Scientist: The target is the CobN component of cobalt chelatase from Streptomyces.

Target sequence: MDAALVGLAGTTVGAFAGFAGAWLAQRGQIRLQREQRVHAEQVRWLSEKKPLYRDLTVALYGWHDSLVAIWKNEDGSDLVEHRTAAYKWSVEASLIADDDVRSALVEVQRCFLHDAQPVILRRPDERDGWPLKSVEDAMEVLEAAFRAELASPRQVEARRRQSSR

Starting minibinder: SISLEEVKKAAKKFAKALKKYVKKLRKGNASKKELKKLFKKVWKAFMKLFKAMMELEDPEDDKELKEFLDELFDDIKNN

Structure prediction before any mutation:
């Protein structure tokens, strides 16, 4: 029995196994690092967008509630404060929101400015129904758009695929 | 791209060639010319396997391939 030849046989098999194993591990590490980078980017965007959309929503409800108070002949003195906050957060959201959120936000603002405020602040003689109905409907659409954007990592993936060589 | 089954076929051909070489090496009665010829076949089969591994794109397949290769190498070591 030649121990040197048995040892050489083992070393030869070990060299091929080691090379193949190292290569598969290296490829796995590169792919894992890419996935971690994509995930970190997604978490960063969600962590910035979520509190922004929350602050916008709070401001929009404040605007709405001030108009409700005015409609009921109650204290609506907070209207300017809430409307100003809603404008601020609308601008901030518009800078980073996807197209669906941006469009829904524009419609919310239109409903406040065209459908609700003229009726509530001027009280025209010929007004039927709840003057904030269209505002409330538009806000529901906006909140659905928030949820869709926050749940959709696929836009990031599609953009990365389009930019590959 | 290439399927995992095609890579496994290349791995089996490589394992067969390596097994032949290792058996001759262990016996200790093969000429230098014989061993050189057998190792050349091992190297050719390895390069085909490696090319197939590079073309395998599905990340789920890497783990299964690793396990398959480990079984092949263990078989060669122990026989």
């Amino acid at each position: 029995m030649d121990a040197a030849l048995v040892g050489l046989a083992g070393t030869t098999v070990g060299a091929f196994a080691g090379f193949a194993g190292a290569w598969l591990a290296q490829r796995g590490q590169i792919r894992l690092q890419r996935e971690q980078r994509v995930h970190a980017e997604q978490v960063r965007w969600l962590s910035e967008k979520k509190p922004l959309y929350r602050d916008l929503t709070v401001a929009l409800y404040g605007w709405h509630d001030s108009l409700v108070a005015i409609w009921k002949n109650e204290d609506g003195s907070d209207l300017v404060e809430h409307r100003t906050a809603a404008y601020k957060w609308s601008v901030e959201a518009s800078l980073i929101a996807d197209d669906d959120v941006r469009s829904a936000l524009v419609e919310v603002q239109r409903c406040f400015l065209h459908d609700a405020q003229p009726v509530i602040l001027r009280r025209p003689d010929e007004r039927d129904g709840w003057p904030l109905k269209s505002v409330e409907d538009a806000m529901e659409v906006l909140e659905a758009a928030f949820r869709a954007e926050l749940a959709s990592p696929r836009q990031v993936e599609a953009r990365r695929r389009q930019s590959s060589r | 791209s290439i399927s995992l089954e095609e890579v496994k076929k290349a791995a089996k051909k490589f394992a067969k060639a390596l097994k032949k070489y290792v058996k001759k090496l262990r016996k200790g009665n093969a000429s230098k010319k014989e061993l050189k010829k057998l190792f050349k076949k091992v190297w050719k089969a390895f390069m085909k396997l490696f090319k197939a591994m590079m073309e395998l794109e599905d990340p789920e397949d890497d783990k299964e391939l690793k396990e398959f290769l480990d079984e092949l190498f263990d078989d060669i070591k122990n026989n």

Colleague: All structures and binding effects here are computed predictions, not measurements.

Scientist: Suppose I say that R26F+F50L in the binder would impair recognition of the target. True?

Colleague: True, recognition is predicted to suffer. Binder R26 rests against target A9, while binder F50 meets the target's aromatic F19 and W23. The mutant has no reliable placement. Leucine may cover those rings less well, but either mutation could be responsible. The starting design remains the baseline.

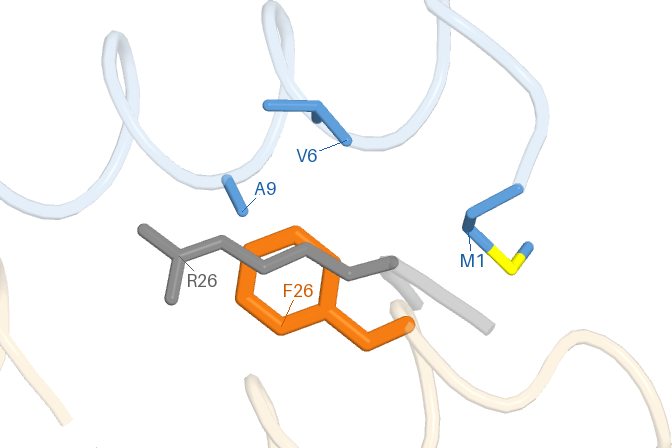
R26F near target M1, V6 and A9, with the old side chain gray, the new one orange and target residues blue. Dashes in these pictures mark polar contacts in a single prediction; the description keeps to bonds found in a majority of the models.

Scientist: Would ordering P59D+K77I give me a better binder than I have now?

Colleague: No, an equivalent one is expected. Binder P59 touches target R31, and aspartate keeps that contact while adding salt bridges to target R27 and R31 and a backbone hydrogen bond to R31. Binder I77 meets target V13 as the lysine does. Exposed salt bridges may barely repay the cost of shedding water. The baseline stays.

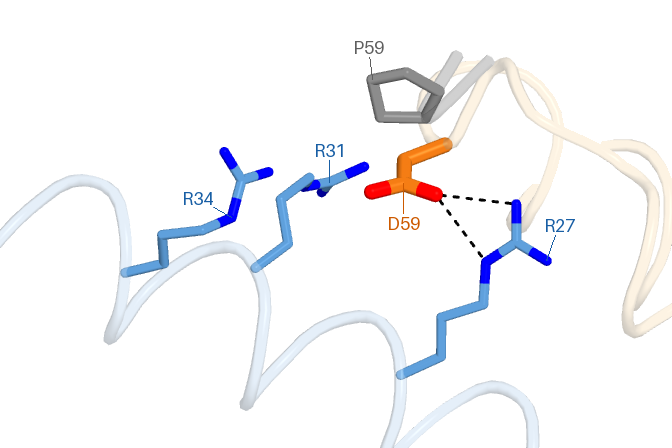
P59D beside target R27, R31 and R34.

Scientist: Can you tell me whether F14Y+L56F improves or worsens binding?

Colleague: It worsens predicted binding, so neither is kept. In the baseline, binder F14 lies against target F16, and binder loop residue L56 makes a backbone hydrogen bond to target R27. The mutant's position is uncertain, so the contacts cannot say whether the added hydroxyl or the bulkier loop is responsible.

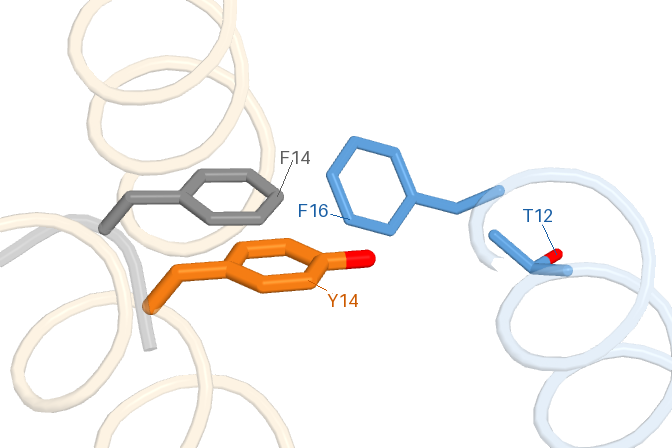
F14Y with target T12 and F16.

Scientist: V42I+F73A would impair recognition. True?

Colleague: True, according to the prediction, and the baseline stands. Binder V42 touches target F16, and binder F73 spreads across target V13, F16 and A17. No dependable complex emerges for the mutant. Alanine probably leaves that nonpolar patch uncovered, though the larger isoleucine could also crowd it.

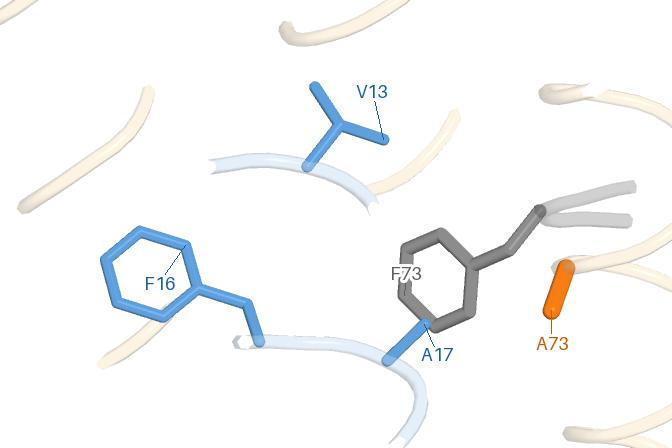
F73A facing target V13, F16 and A17.

Scientist: Would M54Q+L72E give me a better binder?

Colleague: No, it is modelled as equivalent, and is not adopted. Binder Q54 keeps methionine's contact with target W23 and adds a backbone hydrogen bond to target R27. Binder position 72 has no steady partner on the target either way. Elsewhere, binder W43 gains target V106 while binder F73 loses target V13, so small changes may cancel.

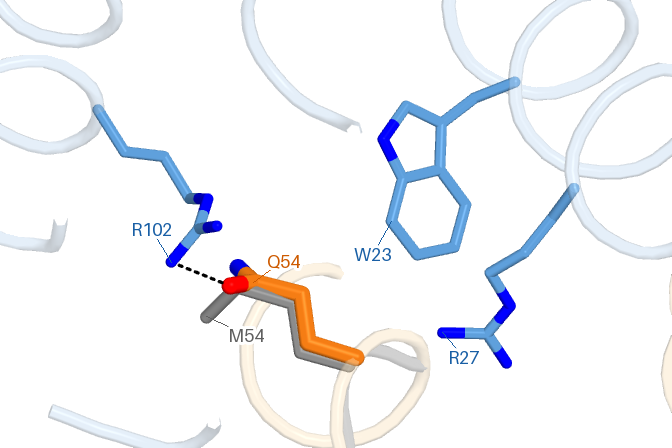
M54Q near target W23, R27 and R102, with the old binder laid onto the new pose.

Scientist: Does L35Y+M54Q improve or worsen binding?

Colleague: It improves predicted binding, and both mutations enter the baseline. Binder L35 has no lasting target contact, whereas the longer tyrosine reaches target L5. Binder Q54 still meets target W23, and binder F73 again loses target V13. The tyrosine's reach is a plausible explanation, but L35Y has not been assessed alone.

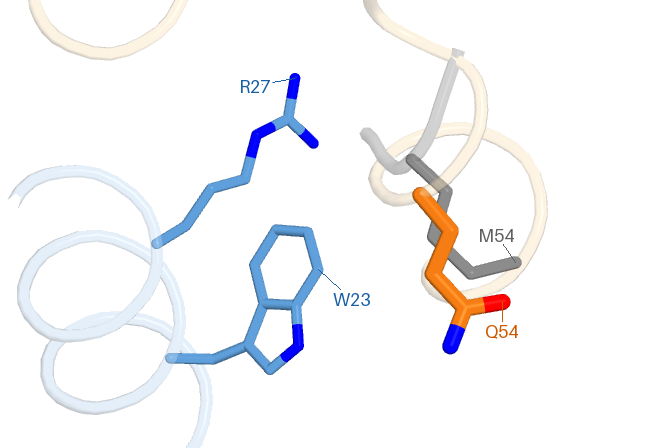
M54Q alongside target W23 and R27.

Scientist: L25V+L65F would impair recognition. Is that true?

Colleague: Yes, recognition is expected to weaken, so the baseline holds. Binder L25 sits against target L8 and A9, and binder L65, in the third helix, against target L24. The mutant cannot be placed with confidence. One nonpolar side chain shrinks while another grows, and this pair cannot separate their effects.

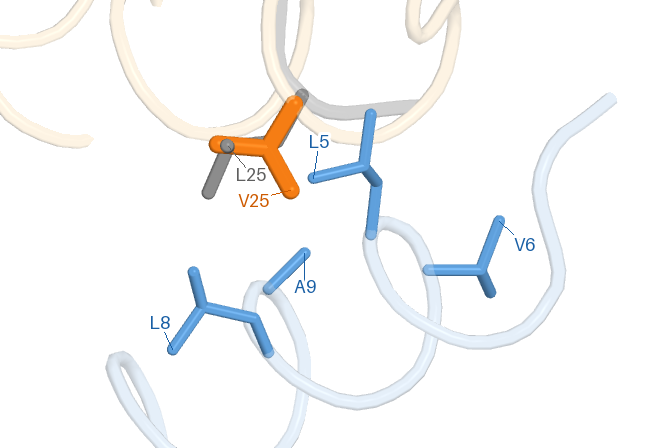
L25V near target L5, V6, L8 and A9, with the mutant laid onto the earlier design's pose.

Scientist: If I order F46Y+P59Q, do I get a better binder?

Colleague: No, a worse one is predicted, with no trustworthy bound arrangement. Binder F46 nestles against target F16 and F19, while binder P59 only grazes target R31. A hydroxyl may be unwelcome among those nonpolar rings, or losing proline may alter the start of the third helix. Neither is carried forward.

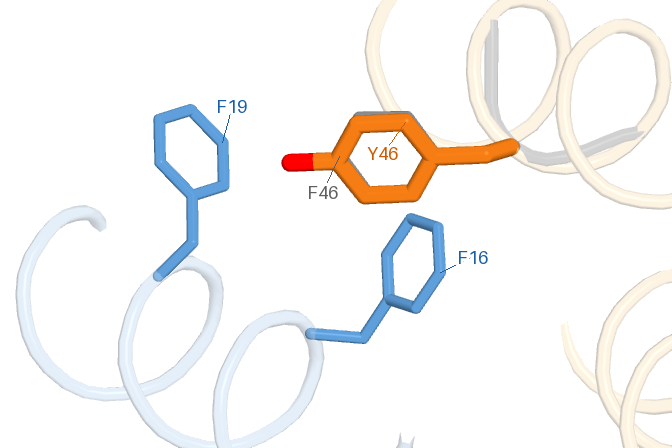
F46Y by target F16 and F19, with the mutant superimposed on the earlier design's pose.

Scientist: Can you tell me whether F14H+F73Y improves or worsens binding?

Colleague: Neither; it looks neutral in the prediction. Binder H14 retains the contact with target F16. Binder Y73 keeps target F16 and A17 and adds V13, which binder L18 now touches too. Both replacements preserve a flat ring, which may explain why they are tolerated. The baseline is unchanged.

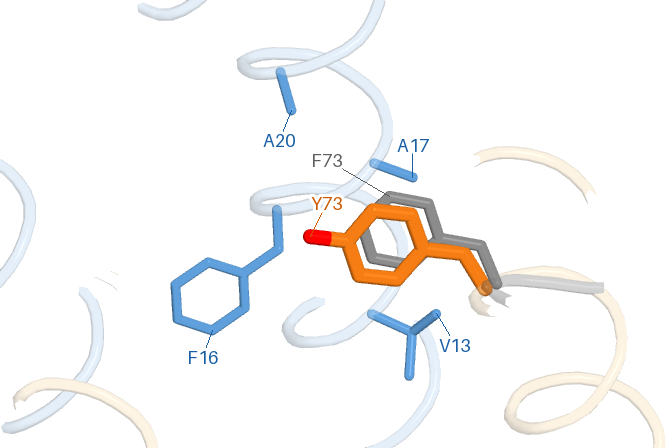
F73Y with target V13, F16, A17 and A20, the old binder overlaid on the new pose.

Scientist: L25V+K32L would impair recognition. True?

Colleague: Not true; predicted recognition improves greatly, and this becomes the baseline. Binder V25 keeps target L8 and A9 and adds L5. Binder K32 has no steady contact, but leucine there settles against target Q117 and P118. Nearby, binder Y21 gains a hydrogen bond to target Q117, binder A30 a backbone hydrogen bond to target R123, and binder K36 a salt bridge to target D125.

Scientist: How does that square with L25V+L65F?

Colleague: Valine's company seems to matter. A nonpolar side chain at binder position 32 may draw in this further stretch of the target, perhaps helped by the smaller valine. The credit belongs to the pair.

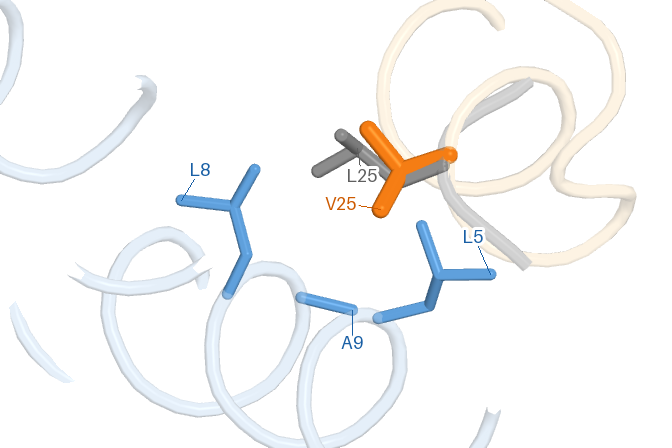
L25V with target L5, L8 and A9, the old binder laid onto the new pose.

Scientist: Would ordering K36R+F73W give me a better binder?

Colleague: No, a far worse one is expected, and both are dropped. Binder K36 leans on target H114 and forms salt bridges with target D125 and D128, while binder F73 covers target F16 and A17. The mutant finds no convincing placement. Charge and aromatic character are preserved, so size or shape at either site may be the trouble.

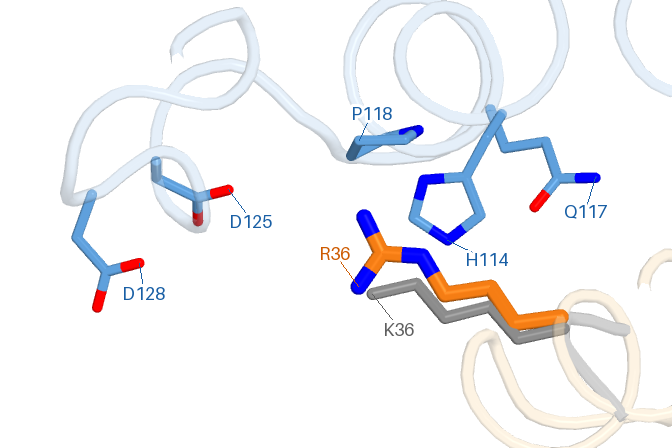
K36R among target H114, Q117, P118, D125 and D128.

Scientist: Does M53L+E57D improve or worsen binding?

Colleague: It worsens computed binding sharply, so the baseline stays. Binder M53 fits against target A20, W23 and L24, with a backbone hydrogen bond to target R27. Leucine only brushes L24 and R27, and binder D62 shifts its packing from target L24 to R27. Binder loop position 57 makes glancing contacts either way. Branched leucine may fail to follow methionine's long, flexible path, though E57D could contribute.

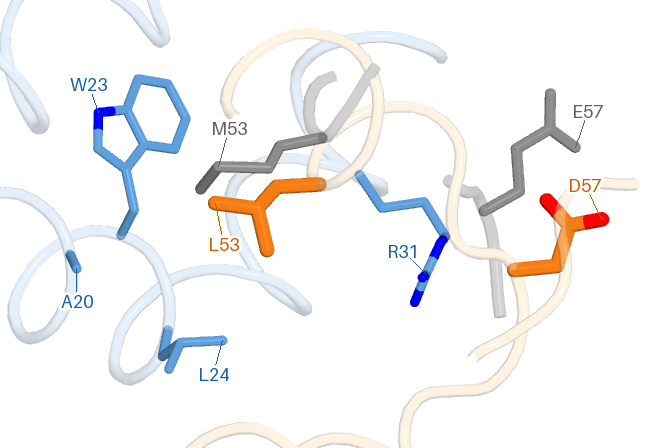
M53L and E57D with target A20, W23, L24 and R31.

Scientist: Y21F+F39L would impair recognition. True?

Colleague: True, and the predicted loss is large, with no reliable complex. Binder Y21 touches target T12 and hydrogen bonds to target Q117, and binder F39 spans target F16, L113, H114 and Q117. Each thus links two stretches of the target. Removing the hydroxyl from one and the ring from the other could weaken those links. Neither is kept.

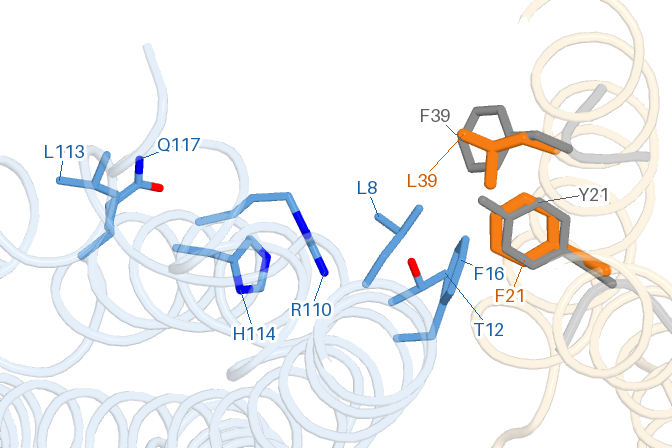
Y21F and F39L amid target L8, T12, F16, R110, L113, H114 and Q117.

Scientist: Would K36T+M53W be a better binder to order?

Colleague: No, it is predicted to be much worse, leaving the baseline in place. Binder T36, short and uncharged, loses the salt bridges to target D125 and D128 and only skims H114 and Q117. Binder W53 meets target A20, W23 and R27 but gives up L24. Binder L65 also loses target L24, and binder F39 loses target Q117. Lost charge pairing and added bulk may both matter, despite new contacts from binder D62 and F73.

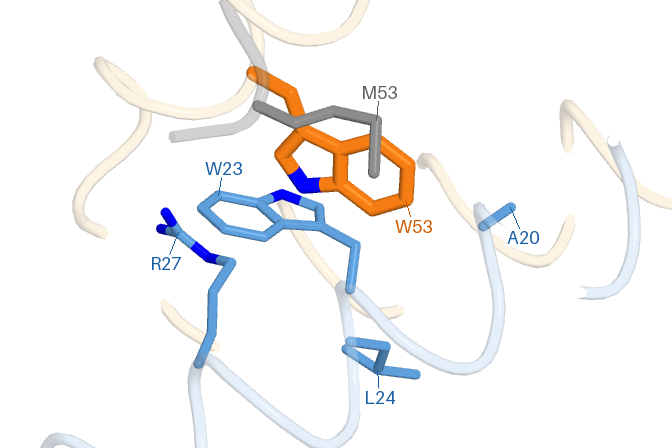
M53W against target A20, W23, L24 and R27.

Scientist: On the present baseline, does F14H+F73Y improve or worsen binding?

Colleague: It improves predicted binding, and both join the baseline. Binder H14 keeps target F16, binder Y73 adds target V13 to F16 and A17, and binder L18 gains V13 as well. These same changes look neutral before L25V+K32L, so the local contacts don't explain the difference. Perhaps they pay off only within the broader interface.

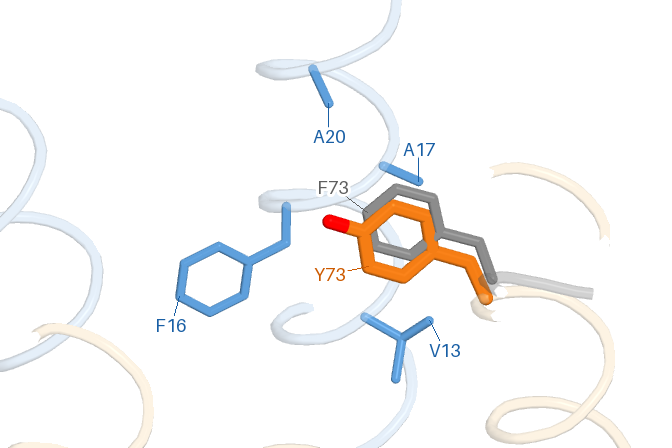
F73Y next to target V13, F16, A17 and A20.

Scientist: R26E+L65Q would impair recognition. True?

Colleague: True, severely so in the prediction, and the mutant's placement is unresolved. Binder R26 now touches target M1, and binder L65 lies against target L24. Reversing a charge could disturb the first site, and polar glutamine may suit the target leucine poorly. Neither is retained.

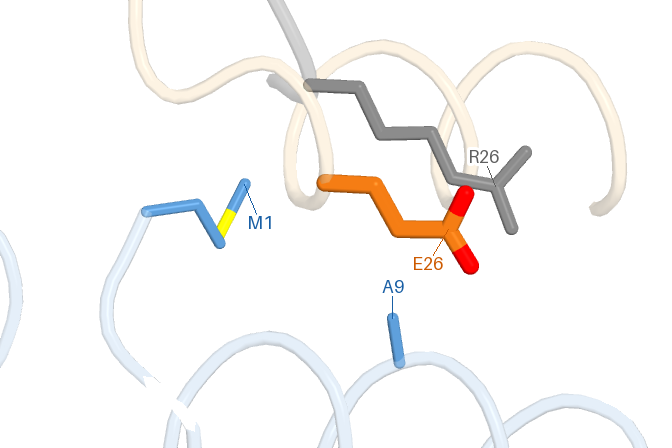
R26E near target M1 and A9.

Scientist: Which design is best overall?

Colleague: The one carrying F14H+L25V+K32L+L35Y+M54Q+F73Y. It is predicted to bind far better than the start, with a confidently modelled interface.

Final sequence: SISLEEVKKAAKKHAKALKKYVKKVRKGNASLKEYKKLFKKVWKAFMKLFKAMQELEDPEDDKELKEFLDELYDDIKNN

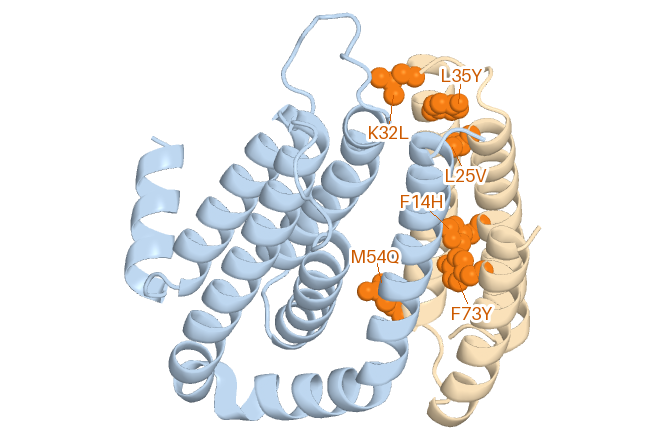
The whole final complex, with the target pale blue, the binder pale orange and side chains that differ from the start as orange spheres.

Scientist: So what does this target want from a binder?

Colleague: The predictions favor rings and nonpolar side chains around target F16, supplied by binder H14, L18, F39, V42, W43, F46 and Y73. Toward target W23 and L24, they favor the binder's aromatic F50, flexible M53 and aliphatic L65, with acidic D62 pairing with target R27.

They also favor a wider footprint: binder V25 and Y35 against target L5, nonpolar binder L32 against target Q117 and P118, binder Y21 hydrogen bonding to target Q117, and binder K36 pairing with target D125.

They give no reward for the extra salt bridges in P59D+K77I. They disfavor mutants that remove rings at binder positions 39, 50 or 73, put tryptophan at 73, or replace Y21, R26, K36, F46, M53 or L65, even conservatively where that was tried. Each warning comes from paired mutations, so the blame on any single position is an inference.